Interface variants of an antibody Fv designed against archaeal Gar1

The starting design was an antibody Fv that sat across loops, strands and a short helical stretch of Gar1, an archaeal protein of the H/ACA RNA-protein complex. All structures here were predicted, and every change in binding was estimated from them by computation rather than measured.

Gar1 sequence: MDFLGKVTEITTDGRLIVQCSEAPEIGAFVFDSGQNRMGIVKRVFGPVSAPYASVETRAAATDQMIGTNLYTKGGKQHGKDKGRSRRD

Starting Fv: VH: QVQLVQSGAEVKKPGSSVKVSCKASGGTFSDYQMHWVRQAPGQGLEWMGGIDPEYDIADYNQRFKGRVTITADESTSTAYMELSSLRSEDTAVYYCARGGYPGLSINLLKYWGQGTLVTVSS VL: DIVMTQTPLSLSVTPGQPASISCRSSQSLLYSNSVHALHWYLQKPGQSPQLLIYFASTRASGVPDRFSGSGSGTDFTLKISRVEAEDVGVYYCMQSYQSPKTFGQGTKLEIK

Computed backbone of the complex, before any changes:
Amino acid sequence: MDFLGKVTEITTDGRLIVQCSEAPEIGAFVFDSGQNRMGIVKRVFGPVSAPYASVETRAAATDQMIGTNLYTKGGKQHGKDKGRSRRD
Amino acid sequence: QVQLVQSGAEVKKPGSSVKVSCKASGGTFSDYQMHWVRQAPGQGLEWMGGIDPEYDIADYNQRFKGRVTITADESTSTAYMELSSLRSEDTAVYYCARGGYPGLSINLLKYWGQGTLVTVSS
Amino acid sequence: DIVMTQTPLSLSVTPGQPASISCRSSQSLLYSNSVHALHWYLQKPGQSPQLLIYFASTRASGVPDRFSGSGSGTDFTLKISRVEAEDVGVYYCMQSYQSPKTFGQGTKLEIK
Repeated sequence: MDFLGKVTEITTDGRLIVQCSEAPEIGAFVFDSGQNRMGIVKRVFGPVSAPYASVETRAAATDQMIGTNLYTKGGKQHGKDKGRSRRD
Repeated sequence: QVQLVQSGAEVKKPGSSVKVSCKASGGTFSDYQMHWVRQAPGQGLEWMGGIDPEYDIADYNQRFKGRVTITADESTSTAYMELSSLRSEDTAVYYCARGGYPGLSINLLKYWGQGTLVTVSS
Repeated sequence: DIVMTQTPLSLSVTPGQPASISCRSSQSLLYSNSVHALHWYLQKPGQSPQLLIYFASTRASGVPDRFSGSGSGTDFTLKISRVEAEDVGVYYCMQSYQSPKTFGQGTKLEIK
């Protein structure tokens, strides 16, 4: 897992704001230190040298999440790649 | 209310495999991670691994060195744990445990199945 | 792996008396600015484990207020202010900060 950044703020609609060292890909999966999937990158904004990411979670985030370290594994919000067995 | 119902007890020979099922009811199956924890007789709890069924992202305890495979079938709301190359020390009760809703609760092993005894003997 | 060490491993208590269980981790469990990824479970005789305390100090739904959790960093404590007969079982701490999730060895609580 690659370090994304630390949660600095929670928006009024419950998204995580992450201060990053490098801009992540929109749609990337976001994980905590325990490898639990927290959400996906929805927006990237701010200066190129110090970008911010908005992370959407399924449940509205709370202030208890401020200071959480978050990580990415790369890729987008689609499921496991073509190597998985999937039936519709 | 979330409920987890596991498959019945099994008796296996060394070198074989076992596949334990865990059927979930309550809530949307893909919203929650499913974890597997085992307990040898008279011993403590050992986390084996877990899966995020929305994207089939699994995480494994390296202690099992690839002998464990965790899968999920959203259409039947059922998770599976398969343990291969069974040894006598794999005799244990195997629990499925479901995480909380995504957010802070995702860290928890909040809901537990009834357990499945797997006995490995010659 | 994060090693979780519980003390004592066994505890025999007269009903109505307090009990205290210590859990120490081999590294900090600070998850955010305000919470630690440390949780307590109770396994009553013949039952599956049940969540008791999460994020060090928050009681799970339905857990009596005689149970409390505290601690930070690497040192955590579960307290029972007045032990009752239904509190018998094995208490486990568990960390969810790092994969793999790991449990303490367990503390067996018995009534004298």

Numbering is sequential along each chain, and antibody residues are marked heavy or light. Heavy Asp31, Asp52 and Glu54 formed salt bridges with a basic patch made of Gar1 Arg37 and Arg58, while heavy Tyr55 and Ile57 covered an aromatic patch at Gar1 Phe29 and Phe31. CDR-H3 and CDR-L1 met over Gar1 Gln64 and Met65, and CDR-L3 lay along the Gar1 loop from Ser33 to Gln35. Each mutant was built from and compared with the incumbent, the best design up to that point.

Mutant 1 combined heavy Y101E with light S32M. Heavy Tyr101, in CDR-H3, had no consistent partner, whereas light Ser32, in CDR-L1, hydrogen-bonded to the backbone of Gar1 Gln64 and touched Met65 and Thr68. Computed binding fell sharply, and the complex could not be modelled reliably. Losing the serine hydroxyl may have mattered, but the edits were not tested apart.

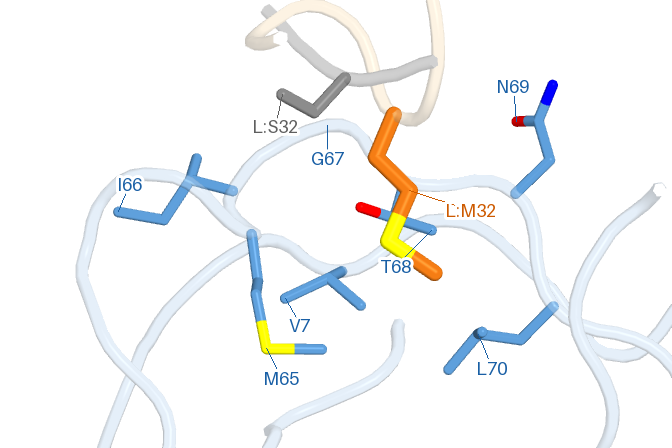
Light S32M overlaid on the earlier pose near Gar1 Met65 and Thr68, with the old side chain in gray, the new in orange and Gar1 residues in blue. The close-ups each come from a single predicted structure, whose polar contacts are dashed; the text counts only contacts that most of the models share.

Mutant 2 carried heavy L104Y and light S99Y. The CDR-H3 leucine had rested on Gar1 Gln64 and Met65, and the CDR-L3 serine on Gar1 Gln35. The pair ranked far worse and gave no dependable binding geometry. One or both sites may have lacked room for an aromatic ring.

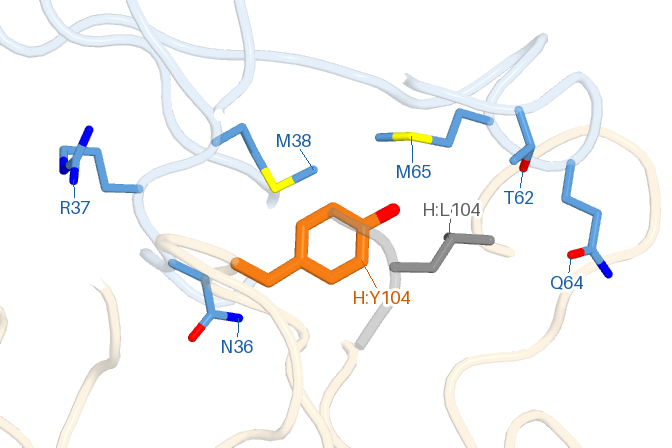
Heavy L104Y overlaid on the earlier pose near Gar1 Gln64 and Met65.

Mutant 3, heavy D52Y, replaced the CDR-H2 aspartate that lay against Gar1 Arg37 and formed a salt bridge with it. The edit was predicted to weaken binding greatly. The Fv's placement became uncertain, plausibly because a bulky neutral ring could not replace the charge pairing.

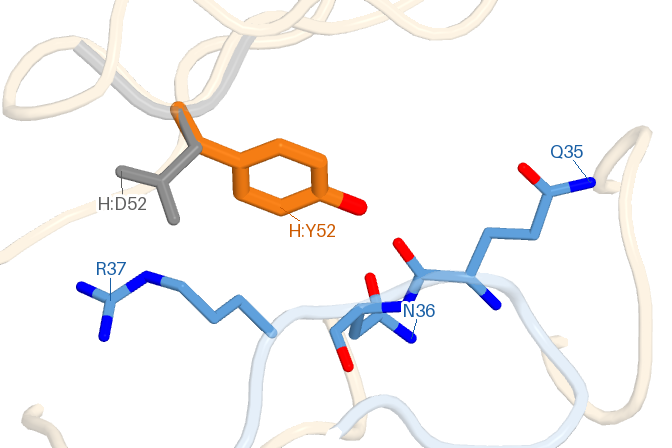
Heavy D52Y overlaid on the earlier pose beside Gar1 Gln35, Asn36 and Arg37.

In mutant 4, light Y31L changed a CDR-L1 tyrosine that hydrogen-bonded to Gar1 Asp32 and leaned on both it and Thr68. Computed binding went down steeply, with no well-defined pose. Leucine has neither the hydroxyl nor the flat ring, and either loss could have been responsible.

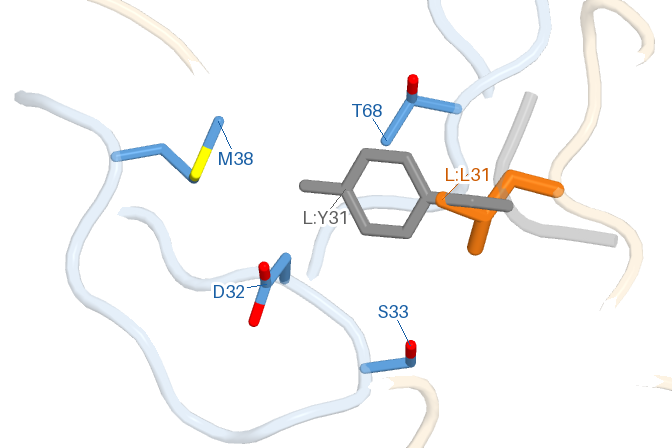
Light Y31L overlaid on the earlier pose near Gar1 Asp32 and Thr68.

Mutant 5, heavy G103L, added a side chain at a CDR-H3 position that had no persistent contact with Gar1. It ranked better and became the incumbent. The leucine settled among Gar1 Met38, Thr57, Ala59, Ala61 and Met65, and burial in this largely nonpolar pocket probably explained the gain. Nearby, heavy Asn107 came against Gar1 Asn36, and light Tyr31 against Gar1 Met65.

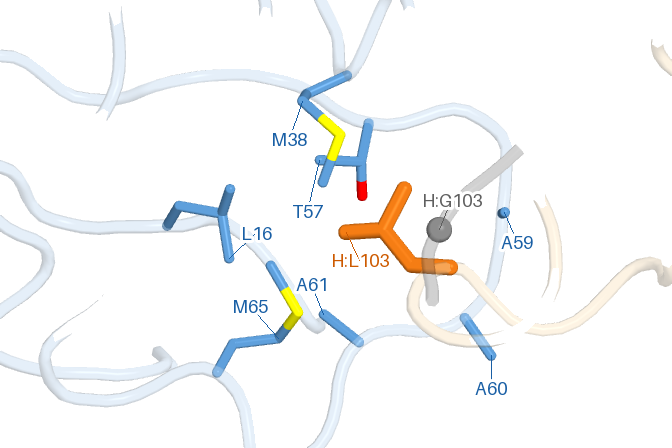
Heavy G103L among Gar1 Met38, Thr57, Ala59, Ala61 and Met65.

Mutant 6 paired heavy L103V, at that pocket, with light N33G. Light Asn33, in CDR-L1, had rested on Gar1 Ile66 and shared a backbone hydrogen bond with it. This mutant ranked far worse. In an altered pose, the valine reached only Gar1 Thr57 and Met65, and the glycine merely grazed Ile66. New contacts elsewhere, including heavy Tyr55 with Gar1 Phe31, did not compensate. An underfilled pocket, a more flexible CDR-L1, or both may have contributed.

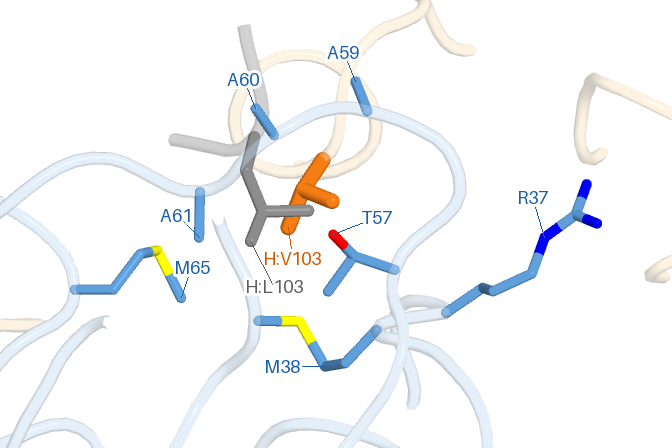
Heavy L103V with Gar1 Met38, Thr57 and Met65.

Mutant 7 joined heavy D59L to light Y31S. The CDR-H2 aspartate had touched Gar1 Gln35, while the tyrosine had bonded to Gar1 Asp32 and contacted Met65 and Thr68. A large loss of binding was predicted, and no trustworthy pose emerged. Serine was probably too short to reach the tyrosine's partners, although the heavy-chain edit may also have cost something.

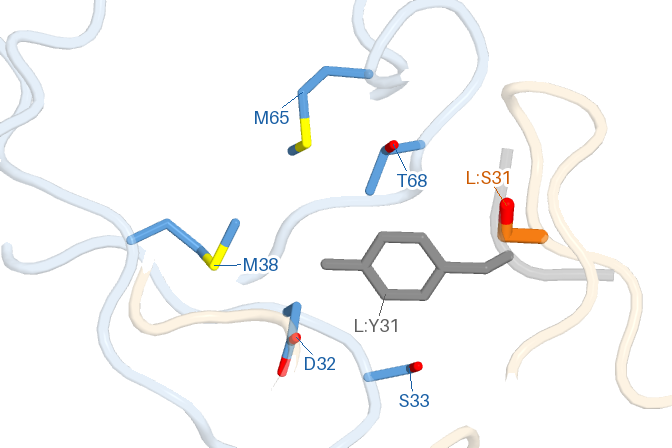
Light Y31S overlaid on the earlier pose near Gar1 Asp32, Met65 and Thr68.

Mutant 8, heavy D52V, put a small branched hydrocarbon in place of the aspartate paired with Gar1 Arg37. Computed binding dropped far below the incumbent's, and the docking was left unresolved. Because valine is compact, the result suggested that lost charge mattered here even without the bulk of a ring.

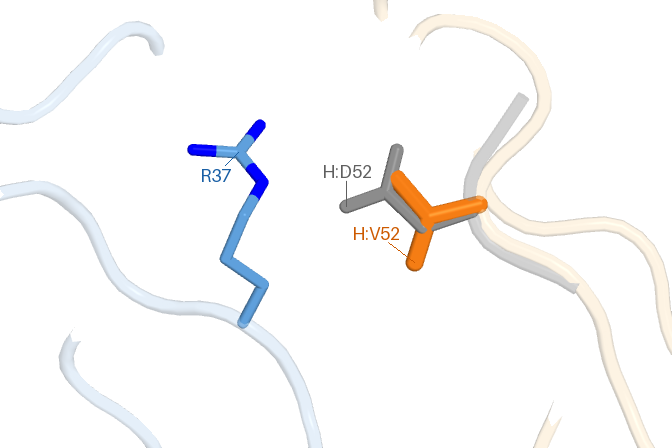
Heavy D52V overlaid on the earlier pose beside Gar1 Arg37.

In mutant 9, heavy Q33D replaced a CDR-H1 glutamine that only brushed Gar1 Asn36 and Arg37. The edit was predicted to strengthen binding and was carried forward with heavy G103L. The new aspartate formed a salt bridge with Gar1 Arg58, which heavy Ile106 now also touched. In exchange, heavy Asp31 gave up its bridge to that arginine, and heavy Asp52 and Glu54 lost packing against Gar1 Arg37 and Arg58, respectively. Heavy position 33 seemed to offer a better place from which to present a negative charge.

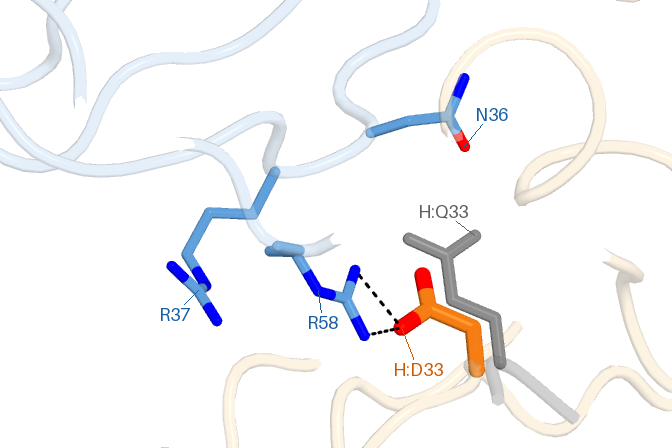
Heavy Q33D with Gar1 Asn36, Arg37 and Arg58.

Mutant 10 contained heavy I57R and light S99Q. The CDR-H2 isoleucine had covered Gar1 Phe29 and Phe31, and the serine had met Gar1 Gln35. It ranked much worse. The Fv moved, leaving the arginine against Gar1 Phe31 but close to Lys73 and Arg87, while the glutamine scarcely reached Gar1 Gly34 and Gln35. Repulsion between positive charges was a likely contributor, though it could not be separated from the light-chain change.

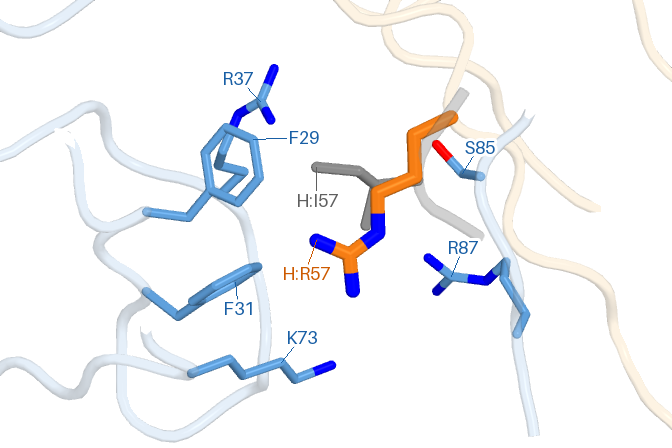
Heavy I57R with Gar1 Phe29, Phe31, Lys73 and Arg87.

Mutant 11 was heavy L103R. In the incumbent, this leucine contacted Gar1 Met38, Thr57, Ala59 and Ala61 and made a backbone hydrogen bond with Ala60. Computed binding went down by a wide margin. The arginine only skimmed Gar1 Ala59, and as the pose changed, heavy Leu104 came away from Gar1 Met65 and heavy Ile106 from Gar1 Arg58. The nonpolar pocket presumably could not accommodate a long, charged side chain.

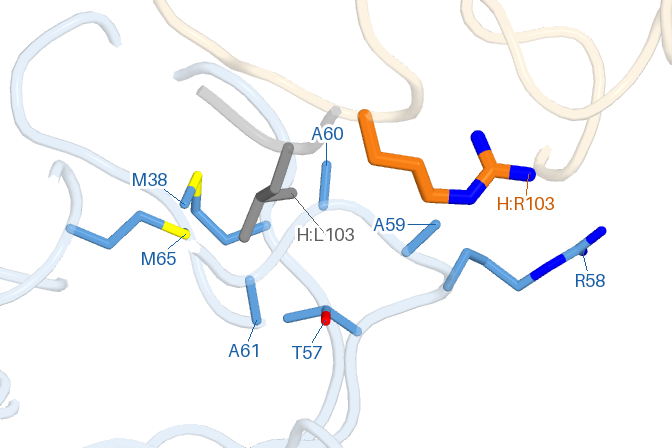
Heavy L103R with Gar1 Met38, Thr57, Ala59 and Met65.

Mutant 12 combined heavy N107G with light N33S. Heavy Asn107, in CDR-H3, had lain against Gar1 Asn36, and light Asn33 had its packing and backbone bond with Gar1 Ile66. Computed binding went up, and both edits entered the incumbent. The serine kept the backbone bond and added a side-chain hydrogen bond to the backbone of Gar1 Ile66. The glycine hardly touched Gar1 Asn36, heavy Ile106 gained contact with Gar1 Met38, and heavy Asp31 lost a backbone hydrogen bond to Gar1 Arg58. The benefit could have come from the hydroxyl, from a CDR-H3 freer to settle, or from both.

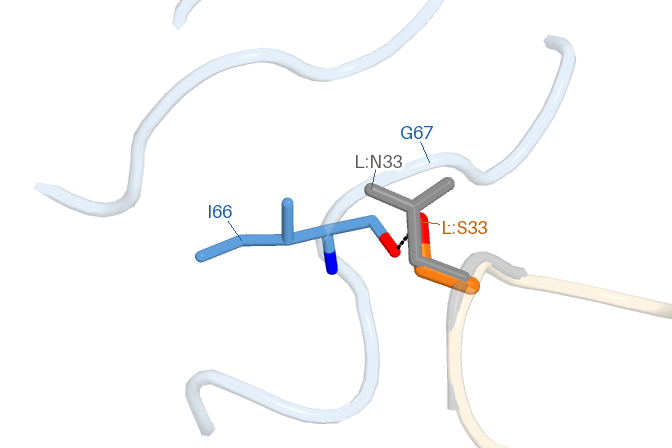
Light N33S beside Gar1 Ile66 and Gly67.

Mutant 13, heavy D52S, altered an aspartate that by now bridged both Gar1 Arg37 and Arg58. It was predicted to weaken binding severely, and the Fv could not be placed with confidence. A small polar side chain was apparently no substitute for the carboxylate.

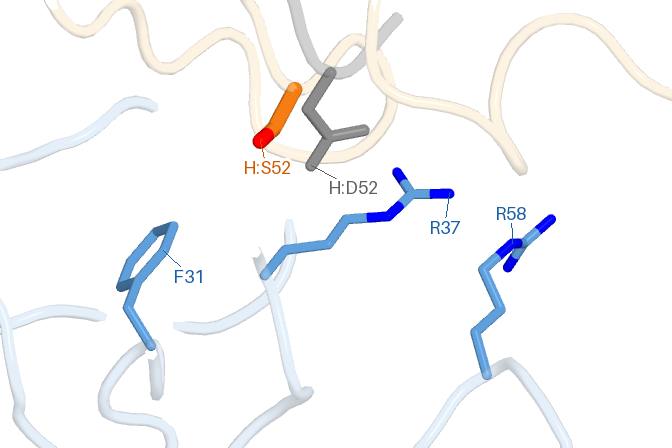
Heavy D52S with Gar1 Phe31, Arg37 and Arg58.

Mutant 14 introduced heavy D52Q at the same bridging position, together with light S96A, at a CDR-L3 serine in marginal contact with Gar1 Gly34 and Asn36. The combination ranked far worse. In a displaced pose, the glutamine lay on Gar1 Phe31 and the alanine's backbone bonded to Gar1 Asn36. Heavy Asp31 regained its salt bridge to Gar1 Arg58, but heavy Asp33 lost its own. Disruption of the charge network was the likely cause, although the alanine was not tested alone.

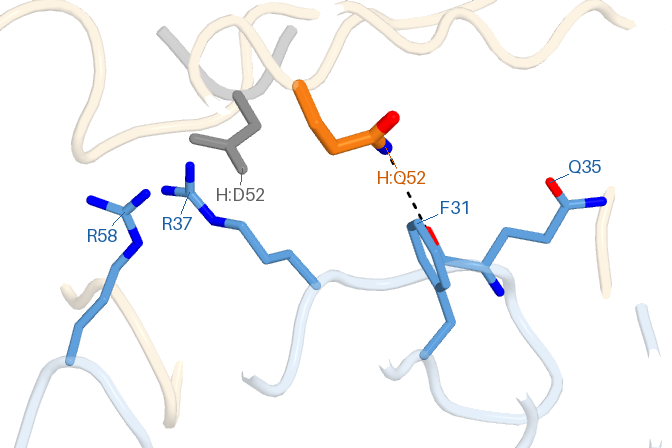
Heavy D52Q with Gar1 Phe31, Gln35, Arg37 and Arg58.

Mutant 15 changed CDR-H3 through heavy Y101W and heavy L104M. The tyrosine had come to rest on Gar1 Ala59, and the leucine remained on Gar1 Gln64 and Met65. Computed binding declined sharply. The tryptophan made only glancing contact with Gar1 Ala60, while the methionine reached Gar1 Thr57, Ala59, Ala61 and Met65. Heavy Leu103 lost contact with Gar1 Leu16 and Met38, and heavy Pro102 with Gar1 Ala60. The methionine may have competed with its neighbour for the pocket, or the larger ring may have distorted the loop.

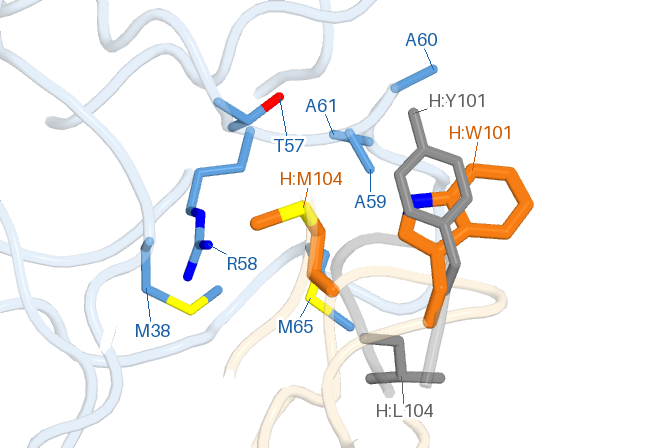
Heavy L104M and Y101W with Gar1 Thr57, Ala59, Ala60, Ala61 and Met65.

Mutant 16 carried heavy D52N and light Y31M. The aspartate had paired with Gar1 Arg37 and Arg58, and the tyrosine had bonded to Gar1 Asp32 and touched Thr68. Much weaker binding was predicted, with no reliable arrangement of the complex. Asparagine keeps roughly the shape of aspartate without its charge, and methionine lacks the tyrosine hydroxyl, so either edit could have removed an anchor.

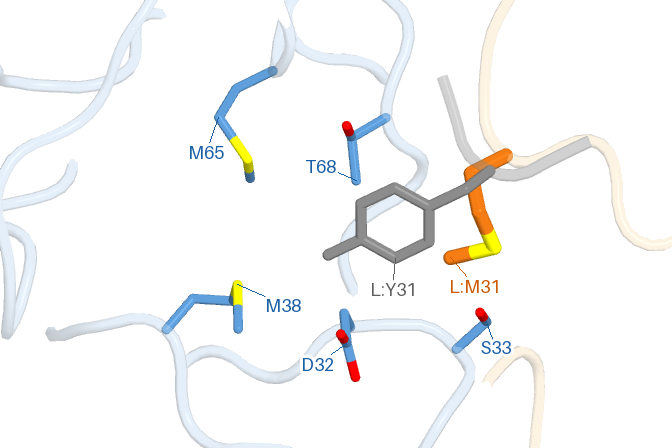
Light Y31M overlaid on the earlier pose near Gar1 Asp32 and Thr68.

The best design overall was mutant 12, which carried heavy Q33D, G103L and N107G and light N33S. It ranked far better than the starting design, and its interface was predicted with confidence.

Final Fv: VH: QVQLVQSGAEVKKPGSSVKVSCKASGGTFSDYDMHWVRQAPGQGLEWMGGIDPEYDIADYNQRFKGRVTITADESTSTAYMELSSLRSEDTAVYYCARGGYPLLSIGLLKYWGQGTLVTVSS VL: DIVMTQTPLSLSVTPGQPASISCRSSQSLLYSSSVHALHWYLQKPGQSPQLLIYFASTRASGVPDRFSGSGSGTDFTLKISRVEAEDVGVYYCMQSYQSPKTFGQGTKLEIK

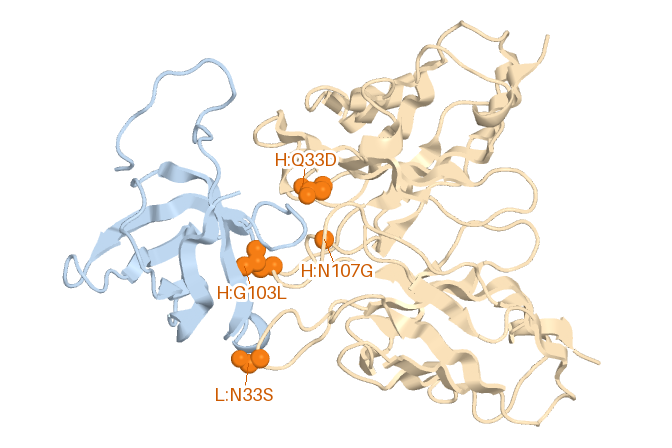
The whole final complex, with Gar1 in pale blue, the Fv in pale orange and the side chains that differ from the start as orange spheres.

On this face of Gar1, the predictions favored acidic side chains opposite Arg37 and Arg58, supplied by heavy Asp33, Asp52 and Glu54. Every mutant that replaced heavy Asp52 ranked far worse, including those with tyrosine, valine or serine as the only edit. They also favored leucine at heavy 103, filling the pocket lined by Gar1 Leu16, Met38, Thr57, Ala59, Ala61 and Met65. Heavy Leu104 and Ile106 flanked that pocket, and heavy Tyr55 and Ile57 provided nonpolar cover for the Gar1 phenylalanines.

In the light chain, the preferred arrangement kept Tyr31 bonded to Gar1 Asp32, placed small hydroxyl-bearing residues at light 32 and 33 against the backbone of Gar1 Gln64 and Ile66, and retained the backbone bonds from light Tyr97 to Gar1 Ser33 and Gly34. The predictions argued most directly against neutralizing heavy 52, putting arginine at heavy 103 and removing the tyrosine at light 31. With less certainty, since the edits came in pairs, they also disfavored a positive charge at heavy 57, a shorter side chain at heavy 103, and longer or bulkier residues at heavy 104 and light 32 and 99.